Mutational analysis of a nanobody designed against glutaredoxin

The target was a glutaredoxin from Desulfovibrionaceae: MRKHIDIVIWDSEADRLHAIERNLRVAMRNLGLFGGISCQSEPPLLGRMGLTGRVPVLEIDGLYWSRGHGRVFSPHECEELLARIMREDIPSPDQL

The starting nanobody, numbered sequentially along its chain, was: QVQLQESGGGLVQPGGSLRLSCAASGDFLNFIFVGWYRQSPGKQRELVATITIRGRANHVYSVKGRFTISRENAKNAWYLQMNSLKPEDTGVYYCHAEDFLSDDSWGQGTQVTVSS

All structures and effects described here were predicted computationally, not measured.

The first trial changed F to S at position 28 (CDR1), R to S at 54 (CDR2) and F to T at 100 (CDR3). It ranked far worse than the starting design, which remained the incumbent. Binder F28 had only grazed the target, but binder R54 had formed a salt bridge with target D61, and F100 had rested against target W65, R67, E77, E80, L81 and R84. No reliable pose emerged, plausibly because small polar residues could replace neither the charge nor the ring.

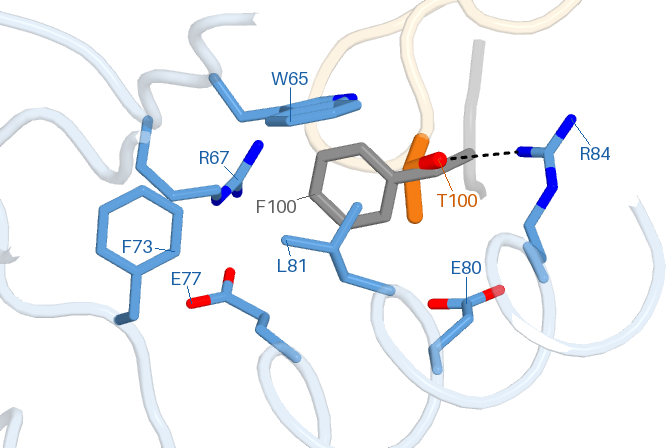
F to T at position 100 near target W65, R67, L81 and R84, with the old side chain gray, the new one orange and target residues blue. These views use one predicted model apiece and draw its polar contacts as dashes; the description keeps to bonds found in a majority of the models.

Next, D to N at position 27 and L to V at 29, both in CDR1, were predicted to be neutral and were not kept. Both positions touched the target only lightly, before and after. Binder N30 gained a backbone hydrogen bond with target Y64 while F100 lost target W65, changes that may have offset each other.

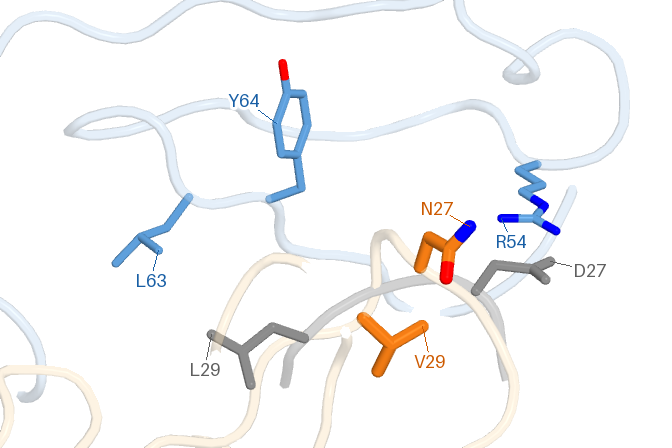
L to V at position 29 and D to N at 27, with target R54, L63 and Y64.

Combining F to S at position 28 with I to D at 53 and H to D at 59, the latter two in CDR2, gave a poorer predicted binder. Binder H59 had made no persistent contact, whereas I53 had lain against target L63 and W65. The variant could not be placed confidently, but a carboxylate would be expected to suit that hydrophobic patch poorly.

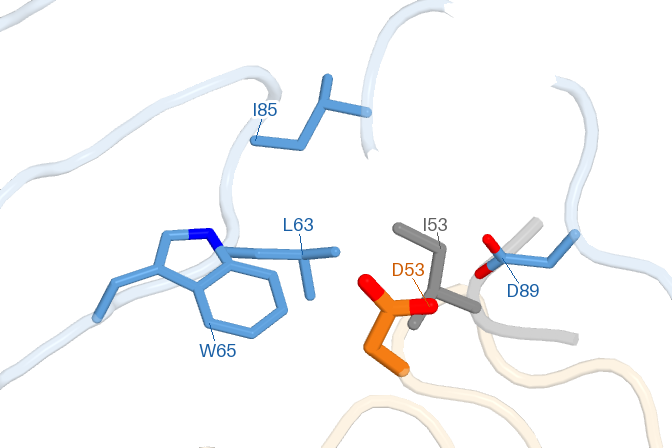
I to D at position 53, with target L63, W65 and I85.

With N to F at position 30 (CDR1) and I to A at 53, predicted binding was weaker, and the pose was again uncertain. Alanine may have been too short to cover target L63 and W65, although the bulky ring replacing binder N30, which had brushed W65, could also have been responsible.

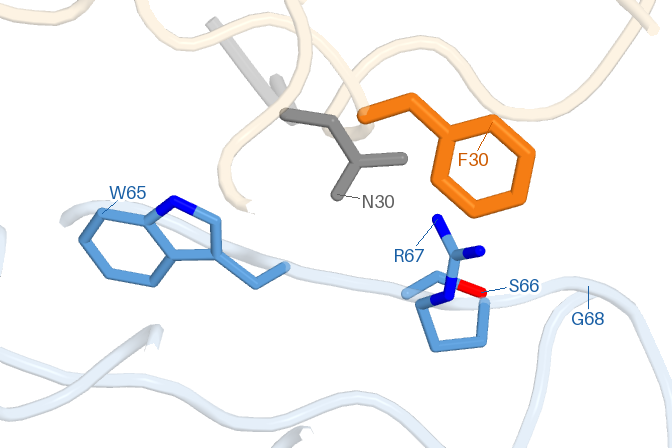
N to F at position 30, with target W65, S66 and R67.

The pairing of L to M at position 29 with I to V at 53 ranked better and became the incumbent. Where binder L29 had only skimmed target Y64 and W65, the longer, flexible methionine settled against target R54, V57 and Y64. Valine preserved the hydrophobic contact with target L63 and W65, although binder N73 lost L63. The new packing suggested methionine as the source of the gain, but neither mutation was tested alone.

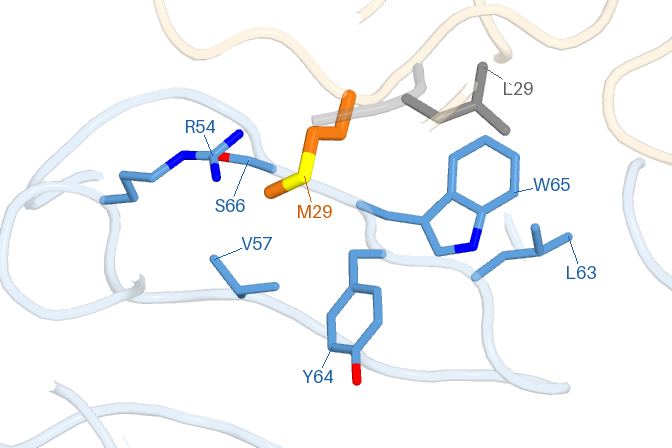
L to M at position 29, with target R54, V57 and Y64.

Against this incumbent, R to L at position 54, with D to A at 99 and L to F at 101 in CDR3, was predicted to be strongly deleterious. Binder D99 had been peripheral, and L101 had leaned on target E77 and E80. With no dependable pose, the cause was unclear, though leucine could not have sustained the salt bridge to target D61.

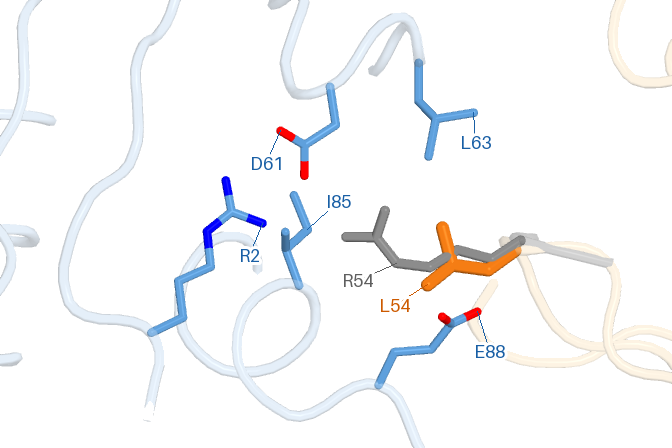
R to L at position 54, superposed on the incumbent's pose, with target R2, D61 and E88.

A trial confined to CDR3 made F to N at position 100, L to I at 101 and S to F at 102. It ranked far worse and yielded no trustworthy pose. The mutations removed both the ring lying against target W65 and the helix around L81, and the hydroxyl through which binder S102 had hydrogen-bonded to target R84.

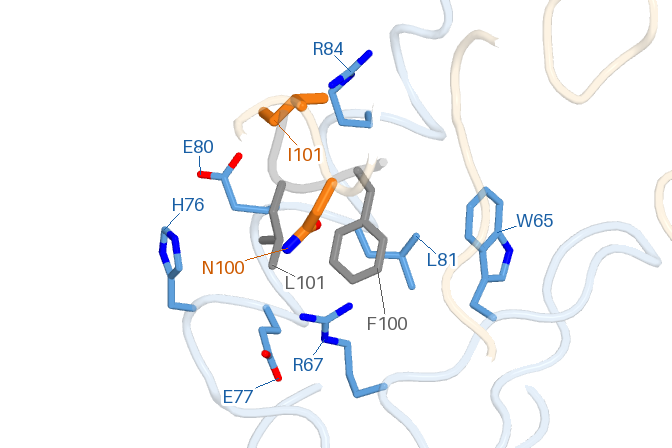
F to N at position 100 and L to I at 101, superposed on the incumbent's pose, with target W65, E77, E80 and L81.

Predicted binding was essentially unchanged by N to Q at position 58 (CDR2) and D to S at 104 (CDR3), so the incumbent stood. Binder residue 58 exchanged target P93 for I90, and residue 104 made no lasting contact in either form. Gains elsewhere, including binder R56 against target E88, were perhaps balanced by M29 losing target V57 and F100 losing target W65.

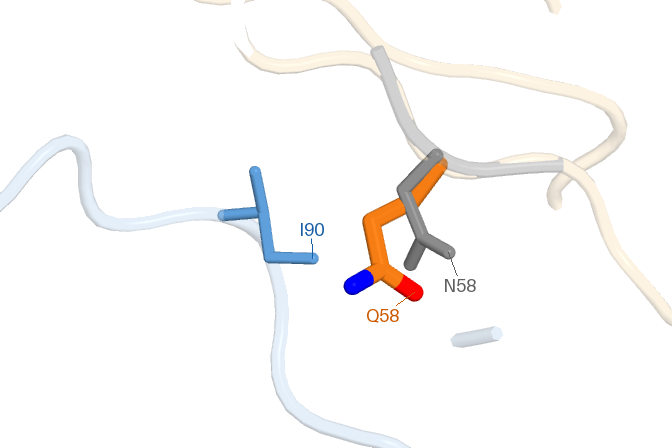
N to Q at position 58, with the earlier binder superposed on the new pose beside target I90.

Mutating D to S at position 27, V to Q at 53 and F to L at 100 produced a much poorer predicted binder, whose placement was unresolved. Binder D27 had made only glancing contacts. More probably, polar glutamine suited target L63 and W65 badly, or leucine, though hydrophobic, lacked the broad face of phenylalanine.

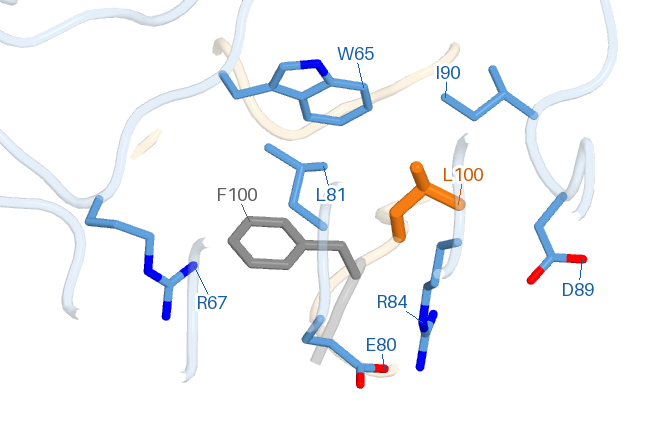
F to L at position 100, with target W65, R67, L81 and R84.

The next variant carried R to K at position 54, N to Y at 58 and F to Y at 100, and ranked worse. Lysine kept the charge but not the salt bridge to target D61, instead bonding to the backbone of target I85 and approaching the like-charged target R2. Binder Y100 retained the helix contacts but lost target W65, while Y58 met target P91 and L96. Binder M29 also lost target V57 and Y64, so several causes were possible.

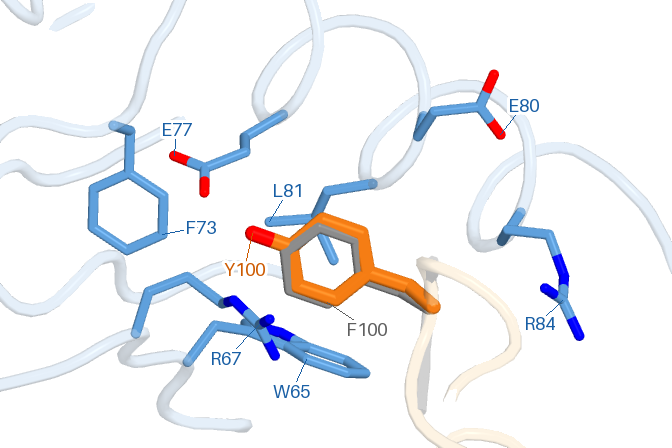
F to Y at position 100, with target W65, R67, E80, L81 and R84.

N to M at position 30 together with S to G at 102 was predicted to be deleterious. In the incumbent, binder N30 had hydrogen-bonded to the backbone of target S66, and S102 to target R84. Methionine lay against target W65 and glycine made no regular contact, so the added packing apparently did not repay the lost polar interactions.

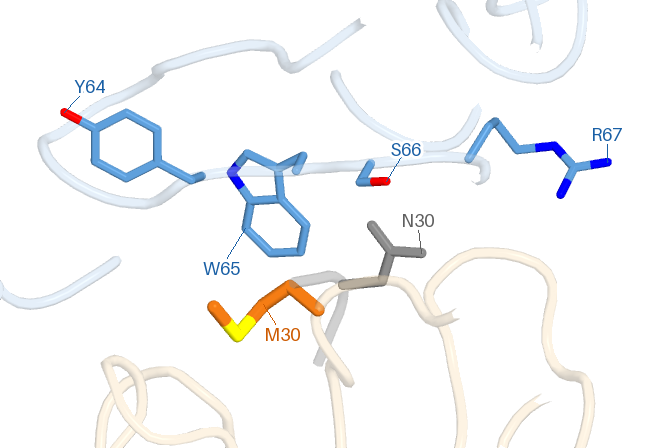
N to M at position 30, with target Y64, W65 and S66.

Predicted binding was weaker with I to P at position 32 and F to E at 33, both in CDR1, plus N to D at 58. Proline kept the contacts with target W65 and R84, but the acidic residues gave up target P91 and P93. Binder F100 also lost target W65, and S102 its bond to R84. The proline or the added negative charge may have unsettled the neighboring loops.

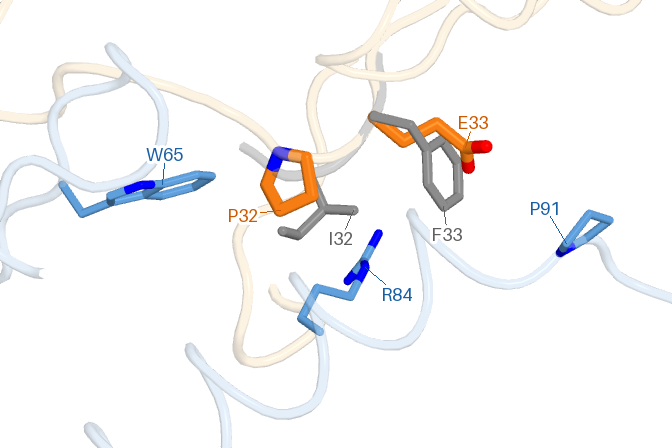
I to P at position 32 and F to E at 33, with target W65, R84 and P91.

Another trial combined N to D at position 58, F to L at 100 and S to Y at 102, and ranked far worse. No convincing pose was found. Removal of the binder's F100 ring was the likeliest cause, as in earlier large losses, though the contacts with target P93 and R84 were also at stake.

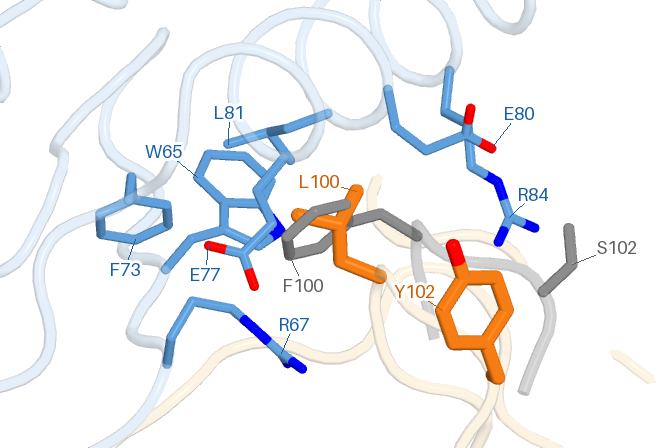
F to L at position 100 and S to Y at 102, with target W65, L81 and R84.

Introducing D to Y at position 27 and N to W at 30 gave a poorer predicted binder. Tyrosine reached target R67 and G68, and tryptophan spread over target L63, Y64 and W65, bonding to the Y64 backbone. However, the bond to target S66 disappeared and binder M29 lost target V57 and Y64, suggesting that the large rings displaced more useful contacts.

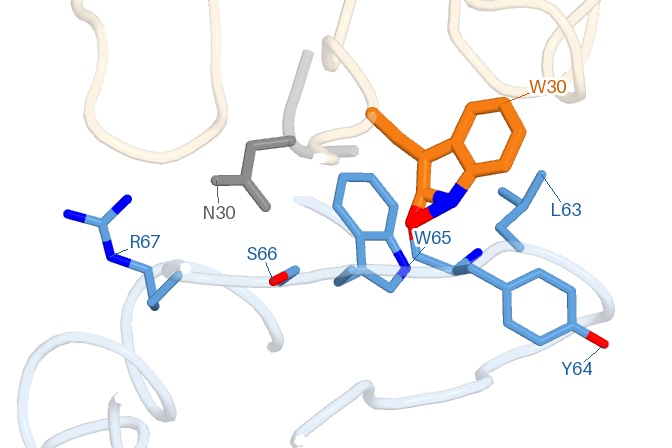
N to W at position 30, with target L63, Y64, W65 and S66.

The combination of F to N at position 33, N to Q at 58 and D to N at 99 was predicted to be beneficial and became the incumbent. The new side chains did not explain this, since N33 only grazed target R84 and the others made no stable contact. The pose shifted, however: binder N30 gained a backbone hydrogen bond with target Y64, and V53 reached target D61 and I85. Binder L101 lost target E80, and S102 its bond to R84, which was therefore apparently dispensable.

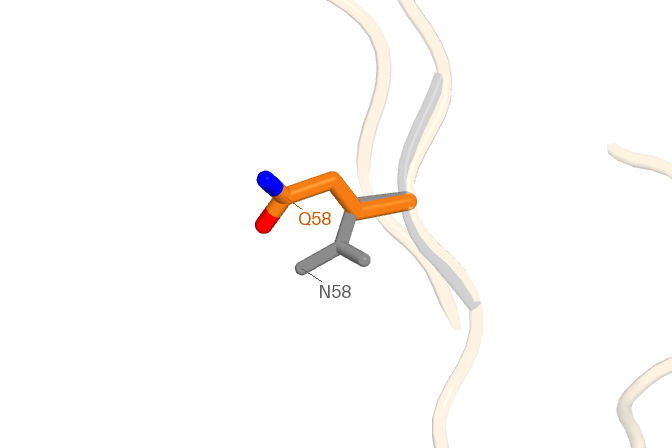
N to Q at position 58, with the earlier binder superposed on the new pose and no target residue close enough to draw.

With N to V at position 30, F to Y at 31 (CDR1) and R to V at 54, predicted binding was much weaker, and no credible pose remained. Binder F31 had been marginal, but N30 had bonded to the backbone of target Y64 and S66, and binder R54 to target D61 and the H4 backbone. Valine side chains could offer neither hydrogen bonds nor charge, which probably contributed.

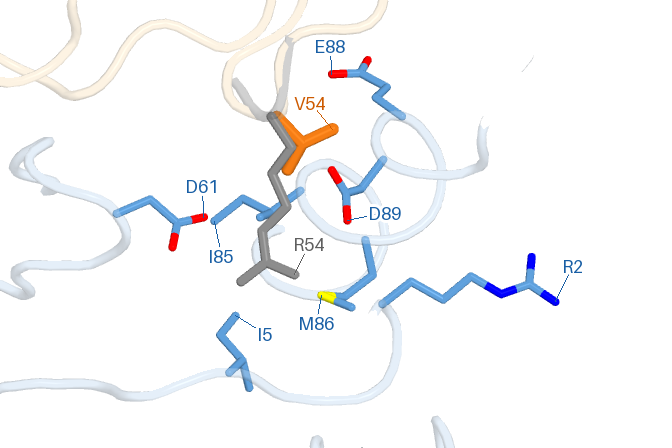
R to V at position 54, superposed on the incumbent's pose, with target R2, D61 and M86.

The best design carried M29, N33, V53, Q58 and N99. It ranked far better than the start, although its predicted interface was only moderately confident. Its sequence was: QVQLQESGGGLVQPGGSLRLSCAASGDFMNFINVGWYRQSPGKQRELVATITVRGRAQHVYSVKGRFTISRENAKNAWYLQMNSLKPEDTGVYYCHAENFLSDDSWGQGTQVTVSS

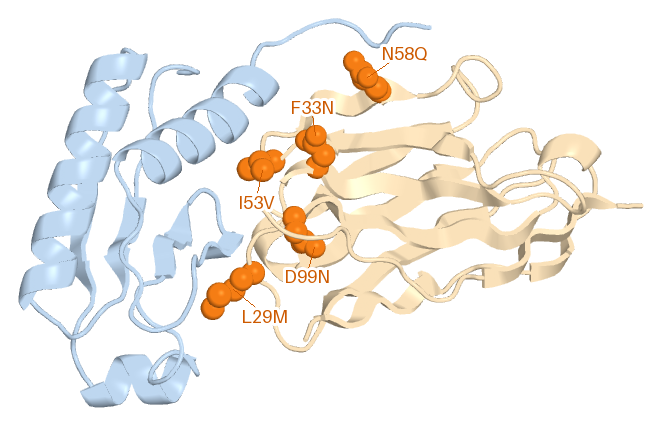
The final complex, with the target pale blue, the binder pale orange and the side chains differing from the start as orange spheres.

Overall, the predictions favored a binder that covered the target's L63 to W65 strand and the helix bearing L81 and R84. They favored phenylalanine at binder position 100, arginine at 54 to pair with target D61, and a branched hydrophobic residue at 53 against target L63 and W65. In CDR1 they favored methionine at 29, reaching target V57 and Y64, and asparagine at 30, bonding to the target backbone. Binder I32, against target W65 and R84, and E98, in a salt bridge with R84, completed the core, although E98 was never varied. The predictions disfavored replacing binder R54 or F100, especially with nonaromatic residues at 100, as well as polar or very small residues at 53 and hydrophobic ones at 30. Because mutations were always combined, these preferences remained inferences from recurring patterns.